User: The target is an HTH cro/C1-type domain-containing protein from Bacteroidota.

Target sequence: MTKISKEDNVFLKALGKRIRDIRKEKGFTQVELGDMIDMEKPNMNRLEKGGTNPTILTLKKICIALGITLDYLLLDLQQND

Starting nanobody, numbered sequentially: QVQLQESGGGLVQAGGSLRLSCAASERISDDYIIGWFRQGPGKEREFAAAIFLIEDFTYYADSVKGRFTISRDNDKNTVYLQMNSLKPDDTAVYYCAAVEWEKSGNPGRPEAYDYWGQGTQVTVSS

This is the structural model for those sequences.
Amino acid sequence: MTKISKEDNVFLKALGKRIRDIRKEKGFTQVELGDMIDMEKPNMNRLEKGGTNPTILTLKKICIALGITLDYLLLDLQQND
Amino acid sequence: QVQLQESGGGLVQAGGSLRLSCAASERISDDYIIGWFRQGPGKEREFAAAIFLIEDFTYYADSVKGRFTISRDNDKNTVYLQMNSLKPDDTAVYYCAAVEWEKSGNPGRPEAYDYWGQGTQVTVSS
């Protein structure tokens, strides 16, 4: 079982928020994005709230669906409060 | 600049099948999304299916899932919509549309697409 440090939890929350913000800007509901990547709505919501540590392949699917690159998704997450 | 032409529409009995084609005027780059939309009598244009050519990623509206299949033929610059188990409610003009992957918003929305075909009529008799 993997331990989530305080710093890792902050990172996962920032990642989830960035995914949510881009999803809203692109005009997707959680259900629509989840359906595109075969993720049920509760899991999509949990991810956006920072409650899961998604695999890199899950992030790849999200990026494809949202029309962004993986580096675009991750760039602003390096230096957060 | 990309020109799209649909074909394969027609009249079919309920329960039947049709295969629509969306032919592009030039080779379709893998960084495109190709979508199929339909507009029934007195209805707004609605999403049916899309393919993200970058990884053959497909997405379907709930109303057609399991009955319609979208695919591509790289050698012929054509995207297909195979429509099975057709119902009278599937009667519509079917349009294919295209947009560069990074320029798209939500590919389930007509506003996401830059290029549109002329449409092909599908009529499903009861």
């Amino acid at each position: 079982m993997t331990k989530i440090s305080k710093e890792d939890n902050v990172f996962l929350k920032a990642l989830g928020k960035r995914i949510r913000d881009i999803r809203k800007e692109k005009g997707f509901t959680q259900v629509e994005l989840g359906d595109m990547i075969d993720m049920e709505k509760p899991n999509m919501n949990r991810l956006e709230k920072g409650g899961t540590n998604p695999t890199i392949l899950t992030l790849k699917k999200i990026c494809i669906a949202l029309g962004i690159t993986l580096d675009y998704l991750l760039l602003d997450l390096q230096q957060n409060d | 600049q990309v020109q799209l032409q649909e074909s394969g529409g027609g009249l079919v009995q309920a329960g039947g099948s049709l295969r629509l084609s969306c032919a592009a005027s030039e080779r379709i780059s893998d960084d495109y999304i190709i979508g199929w939309f339909r507009q029934g009598p007195g209805k707004e244009r609605e999403f049916a299916a899309a393919i993200f050519l970058i990884e053959d990623f497909t997405y379907y509206a709930d109303s057609v899932k399991g009955r319609f299949t979208i695919s591509r033929d790289n050698d012929k610059n054509t995207v297909y919509l195979q429509m099975n188990s057709l119902k009278p409610d599937d009667t519509a003009v079917y349009y294919c549309a295209a947009v560069e992957w990074e320029k798209s918003g939500n590919p389930g929305r007509p506003e996401a697409y830059d290029y549109w075909g002329q449409g092909t009529q599908v009529t499903v008799s009861s």

Reply: Every structure and outcome here is a model's prediction, not a laboratory measurement.

User: What comes of changing the nanobody's Glu102 to Leu, in CDR3?

Reply: By the model, the design is more likely to bind, and it becomes the incumbent. Glutamate only grazes the target's Lys26, Gly67 and Thr69, whereas leucine rests against its Ile68. The benefit could come from shedding a charge beside a nonpolar residue, and not necessarily from the new contact.

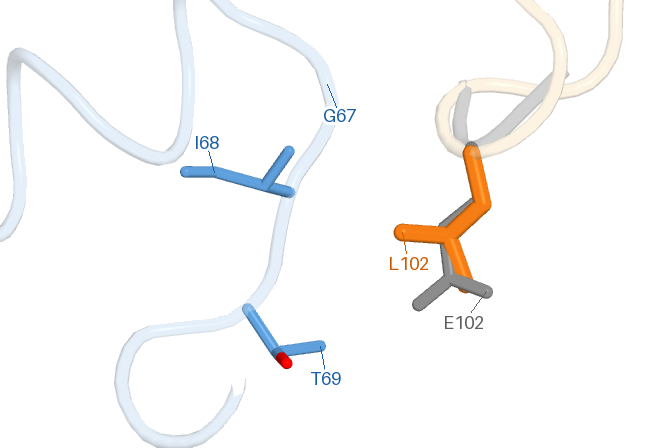
Glu102 to Leu near Gly67, Ile68 and Thr69, with the old side chain gray, the new one orange and target residues blue. Throughout, dashed lines are the polar contacts of just the one model drawn; some don't hold up in repeat predictions, and the text doesn't count them.

User: What about Phe57 to Val, in CDR2?

Reply: Predicted binding becomes far less likely, so Phe57 stays. Its ring lies against the target's Met36, while valine merely brushes Ile64. The nanobody's Phe52 also loses Met36, suggesting that the rings support each other there.

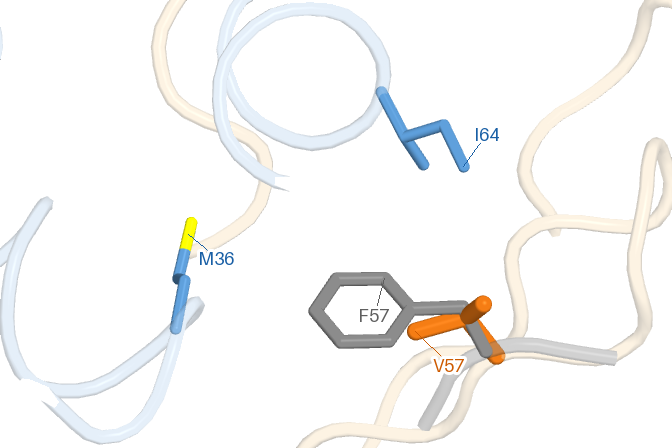
Phe57 to Val, with the target's Met36 and Ile64.

User: And Arg109 to Gly, in CDR3?

Reply: The model rates this less likely to bind than the incumbent. Arginine forms a salt bridge with the target's Glu32, and glycine makes no lasting contact. Losing that charge pair probably accounts for the drop.

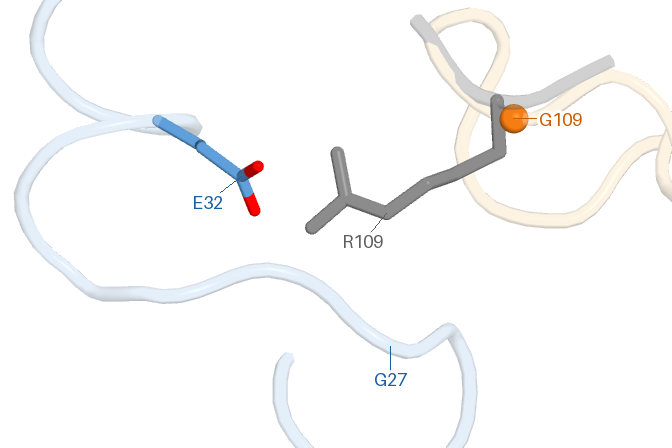
Arg109 to Gly, with the target's Gly27 and Glu32.

User: How does Tyr59 to Thr fare, in CDR2?

Reply: It lowers the predicted chance of binding. Tyrosine covers the target's Asp35 and Met36. Threonine keeps Met36 and hydrogen-bonds to its backbone, but gives up Asp35, and the nanobody's Phe52 slips off Met36. New contacts, from Glu55 to the target's Lys60 and from Arg109 to its Gly27 backbone, apparently cannot compensate.

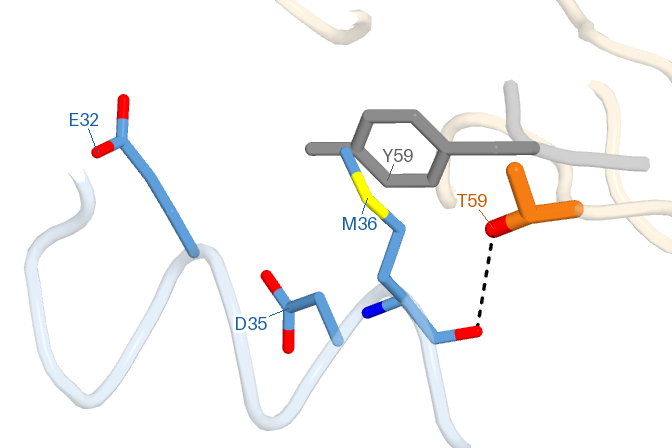
Tyr59 to Thr, with the target's Glu32, Asp35 and Met36.

User: Next is Phe52 to Met, also in CDR2.

Reply: Binding is less likely, by the model. Both side chains touch the target's Met36, Ile64 and Ala65, so the contacts don't explain it. A rigid ring may fill this spot better than a flexible chain.

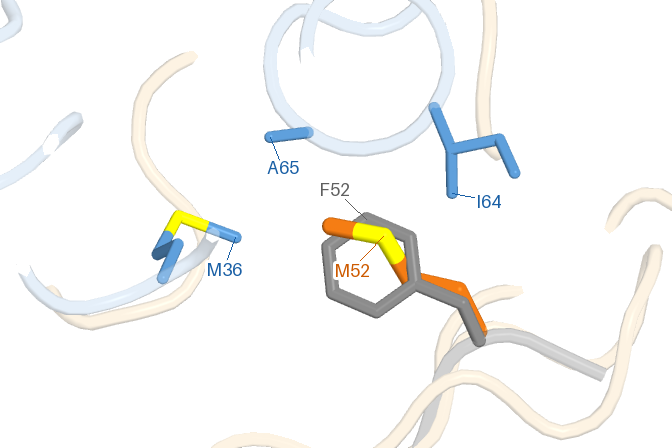
Phe52 to Met, with the target's Met36, Ile64 and Ala65.

User: What does Tyr59 to Val do?

Reply: The variant is predicted to be less likely to bind. Like threonine, valine holds the target's Met36 but misses Asp35. Again the nanobody's Arg109 gains a bond to the target's Gly27 backbone while Phe52 loses Met36. A short side chain seems unable to replace the ring.

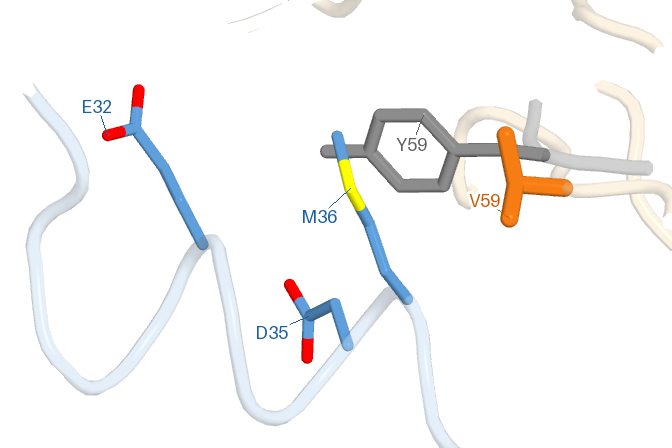
Tyr59 to Val, with the target's Glu32, Asp35 and Met36.

User: And Leu102 to Ile?

Reply: The model finds binding less likely, so leucine remains. Either residue leans on the target's Ile68, leaving no clear cause in the contacts. Isoleucine branches closer to the backbone, which may suit this loop poorly.

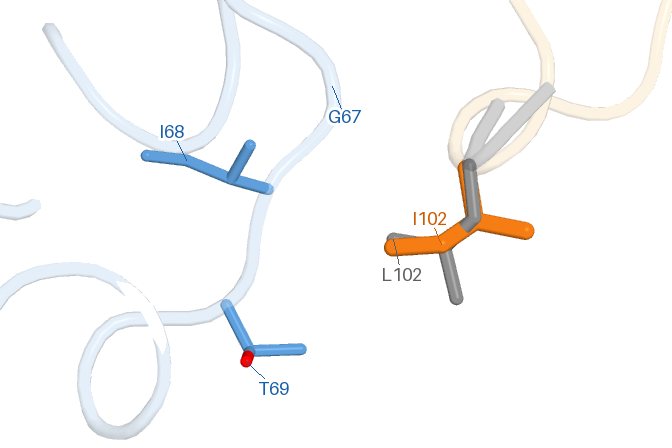
Leu102 to Ile, with the target's Gly67, Ile68 and Thr69.

User: What happens with Asn106 to Tyr, in CDR3?

Reply: This design is more likely to bind, by the model, and takes over as incumbent. Asparagine touches the target's Phe28 and hydrogen-bonds with Glu32 and the backbones of Lys26 and Gly27. Tyrosine trades those bonds for packing across Phe28, Glu32 and Met36, a largely nonpolar surface that plausibly suits a ring. Nearby, the nanobody's Trp101 reaches the target's Thr69, Leu102's backbone bonds to Lys26, and Arg109 bonds to the Gly27 backbone.

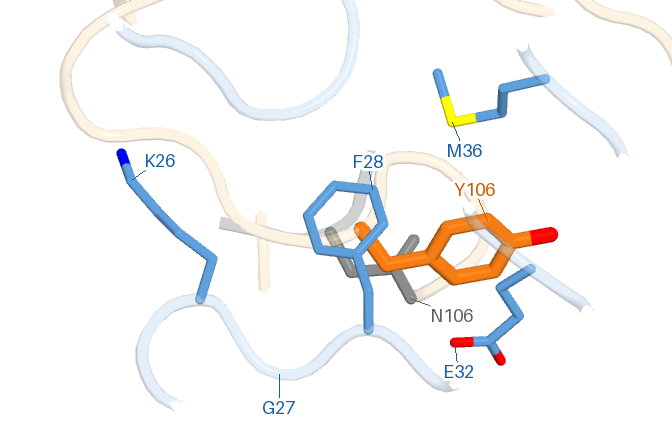
Asn106 to Tyr, with the target's Lys26, Gly27, Phe28, Glu32 and Met36.

User: How about Lys103 to Trp, in the same loop?

Reply: Against the new incumbent, predicted binding is less likely. Lysine has no stable contact, while tryptophan meets the target's Ile68 and Tyr72 and makes a backbone-to-backbone hydrogen bond with Gly67. However, the nanobody's Trp101 loses the target's Thr69, so the added bulk may unsettle its neighbors.

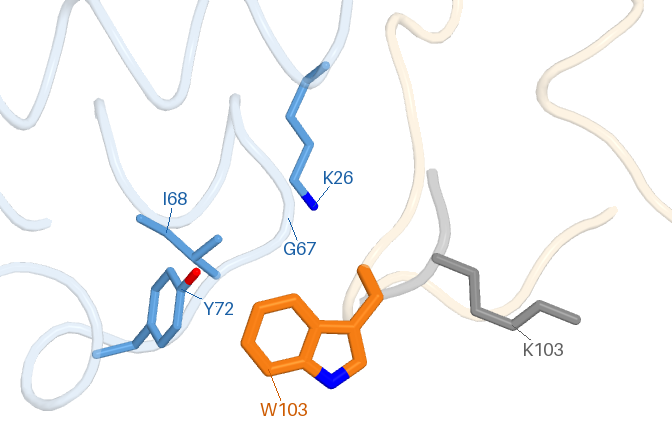
Lys103 to Trp, with the target's Gly67, Ile68 and Tyr72.

User: What about Tyr59 to Ile?

Reply: It too is less likely to bind in the model. Isoleucine keeps the target's Met36 without reaching Asp35, and the nanobody's Trp101 leaves the target's Thr69. Threonine, valine and isoleucine all miss Asp35, which suggests that tyrosine's reach matters.

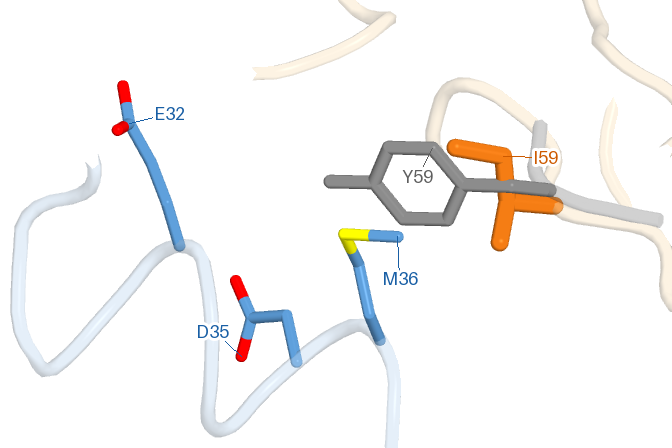
Tyr59 to Ile, with the target's Glu32, Asp35 and Met36.

User: And Ser104 to Phe, in CDR3?

Reply: The predicted chance of binding falls sharply. Serine's backbone hydrogen-bonds to the target's Lys26. Phenylalanine instead presses against Phe28, Leu66 and Gly67, while the nanobody's Leu102 also loses its Lys26 bond and Trp101 loses Thr69. The ring probably pushes the loop out of position.

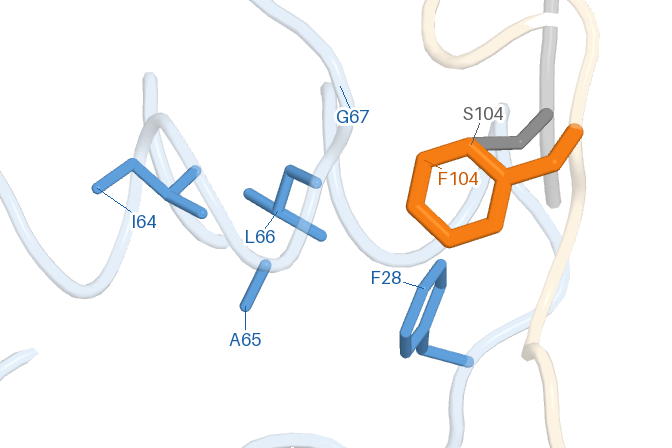
Ser104 to Phe, with the target's Phe28, Leu66 and Gly67.

User: What follows from Pro107 to Phe, in CDR3?

Reply: By the model, it is much less likely to bind. Both residues contact the target's Phe28 and Met36. But the nanobody's Tyr106 loses Met36, though it gains a backbone bond with Lys26, and Trp101 loses Thr69. Proline's compact, rigid ring may be what keeps the loop seated.

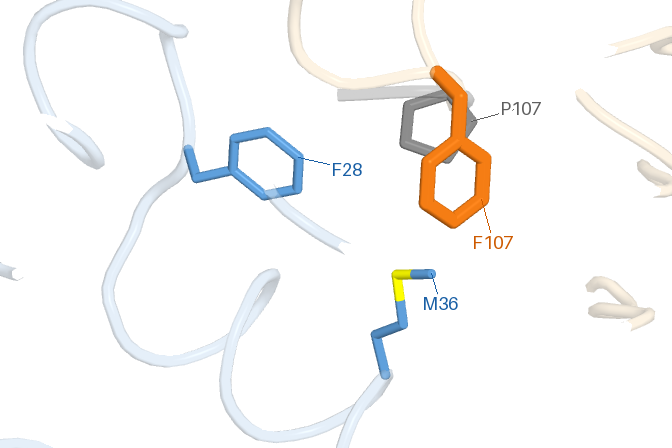
Pro107 to Phe, with the target's Phe28 and Met36.

User: And Pro107 to Ile?

Reply: The model again makes binding less likely, so proline stays. Isoleucine retains the target's Met36 but drops Phe28. Being nonpolar seems insufficient here without proline's shape.

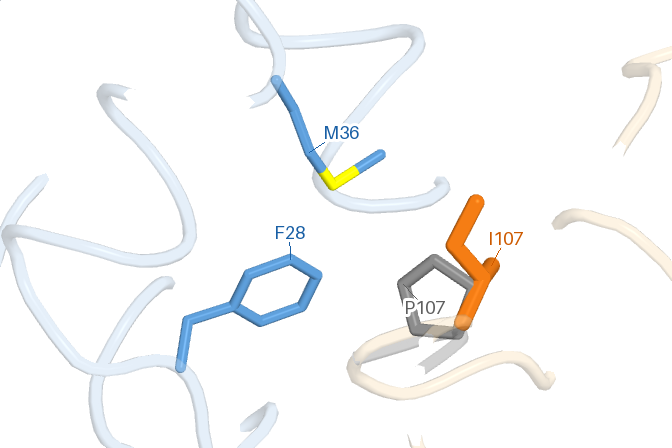
Pro107 to Ile, with the target's Phe28 and Met36.

User: How does Leu102 to Ser compare?

Reply: It is about as likely to bind as the incumbent, by the model, and leucine is kept. Serine preserves the backbone bond to the target's Lys26 but not the packing on Ile68. The nanobody's Trp101 loses the target's Thr69, and Ser104 loses Lys26. These contacts appear dispensable here, so the first round's gain may owe more to removing glutamate.

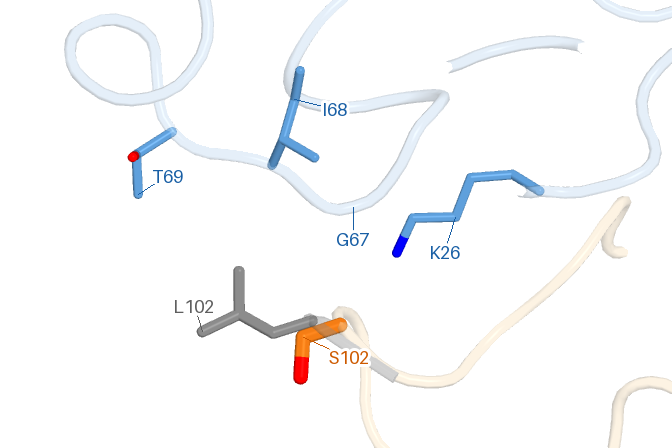
Leu102 to Ser, with the target's Lys26 and Ile68.

User: What about Phe57 to Leu?

Reply: That leaves the design less likely to bind, according to the model. Like valine, leucine loses the target's Met36 and only skims Ile64. Reaching the methionine appears to take a larger side chain, such as the aromatic ring.

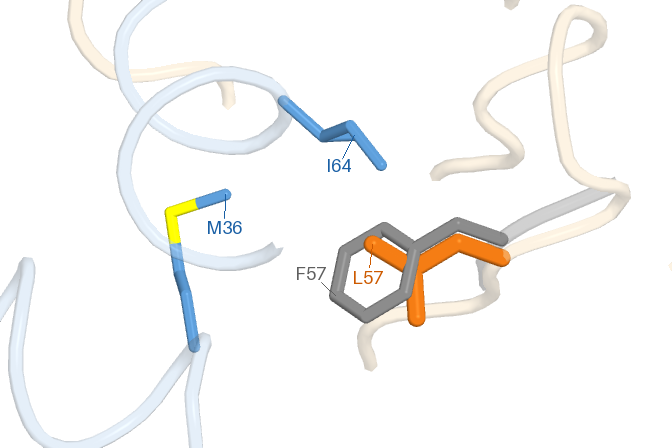
Phe57 to Leu, with the target's Met36 and Ile64.

User: And Trp101 to Ser, in CDR3?

Reply: The modelled likelihood of binding drops. Tryptophan hydrogen-bonds to the target's Ile64 backbone and spreads over Ile64, Gly67, Ile68 and Thr69. Serine keeps only Gly67, and the nanobody's Leu102 loses Ile68. Its Phe52 and Ile54 pick up the target's Ala65 and Ile64 respectively, but apparently cannot replace the broad ring.

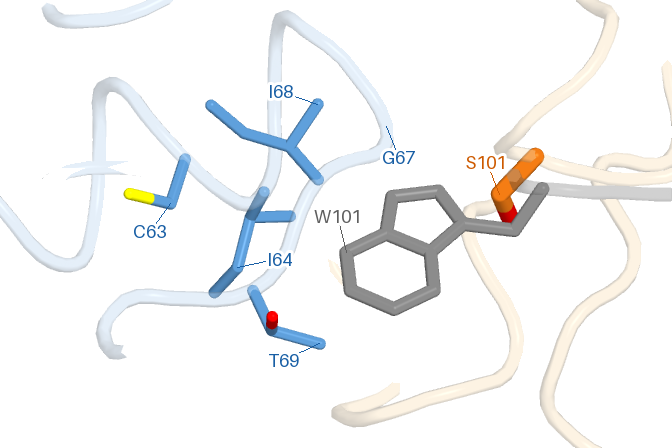
Trp101 to Ser, with the target's Ile64, Gly67, Ile68 and Thr69.

User: What comes of Phe52 to Tyr?

Reply: The model judges it more likely to bind, making it the incumbent. In the previous incumbent, phenylalanine sits against the target's Met36 and Ile64. Tyrosine keeps both, adds Ala65 and hydrogen-bonds to that residue's backbone. The hydroxyl probably helps by adding a polar anchor without sacrificing the ring.

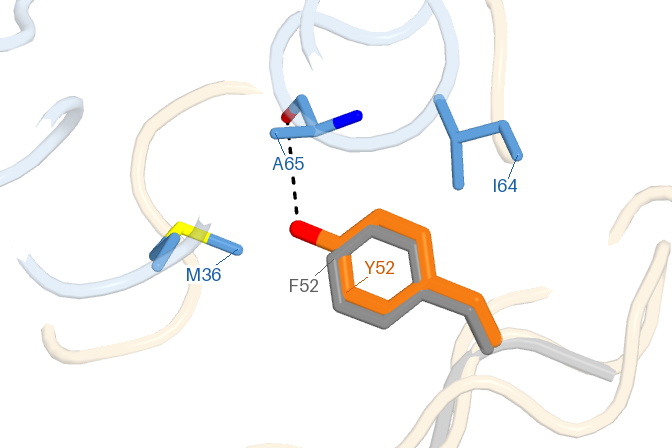
Phe52 to Tyr, with the target's Met36, Ile64 and Ala65.

User: And Pro107 to Asp?

Reply: Binding is far less likely, by the model, and the incumbent stands. The variant has no reliable predicted placement, so its contacts are unknown. Aspartate would remove proline's rigidity and bring a charge toward the target's nonpolar Phe28 and Met36, either of which could be responsible.

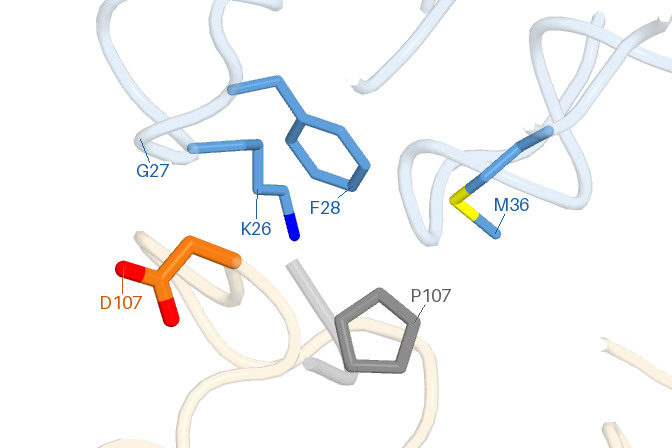
Pro107 to Asp laid onto the earlier design's pose, with the target's Lys26, Gly27, Phe28 and Met36.

User: Which design is best overall?

Reply: The one carrying Glu102 to Leu, Asn106 to Tyr and Phe52 to Tyr. By the model, it is far more likely to bind than the starting nanobody, and its interface is confidently predicted.

Final sequence: QVQLQESGGGLVQAGGSLRLSCAASERISDDYIIGWFRQGPGKEREFAAAIYLIEDFTYYADSVKGRFTISRDNDKNTVYLQMNSLKPDDTAVYYCAAVEWLKSGYPGRPEAYDYWGQGTQVTVSS

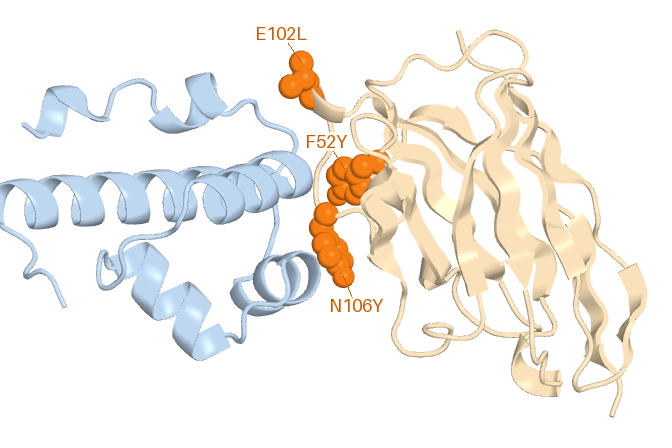
The final complex, with the target pale blue, the nanobody pale orange and side chains differing from the start as orange spheres.

User: What does this target want from a binder?

Reply: The predictions favor aromatic rings around the target's Met36, supplied by the nanobody's Tyr52, Phe57, Tyr59 and Tyr106, with Pro107 against Phe28 and Met36. They also favor Trp101 spanning the target's Ile64 and Gly67 to Thr69, and hydrogen bonds from Trp101 and Tyr52 to the Ile64 and Ala65 backbones. Arg109 supplies a useful positive charge opposite the target's Glu32. Glu55 pairs with its Lys60, though no round tests that.

On the nanobody, position 102 accepts leucine or serine, with glutamate and isoleucine less favored. The predictions argue against swapping the interface rings for smaller or nonaromatic side chains, putting bulky rings at 103 or 104, or replacing Pro107, even when a change adds contacts.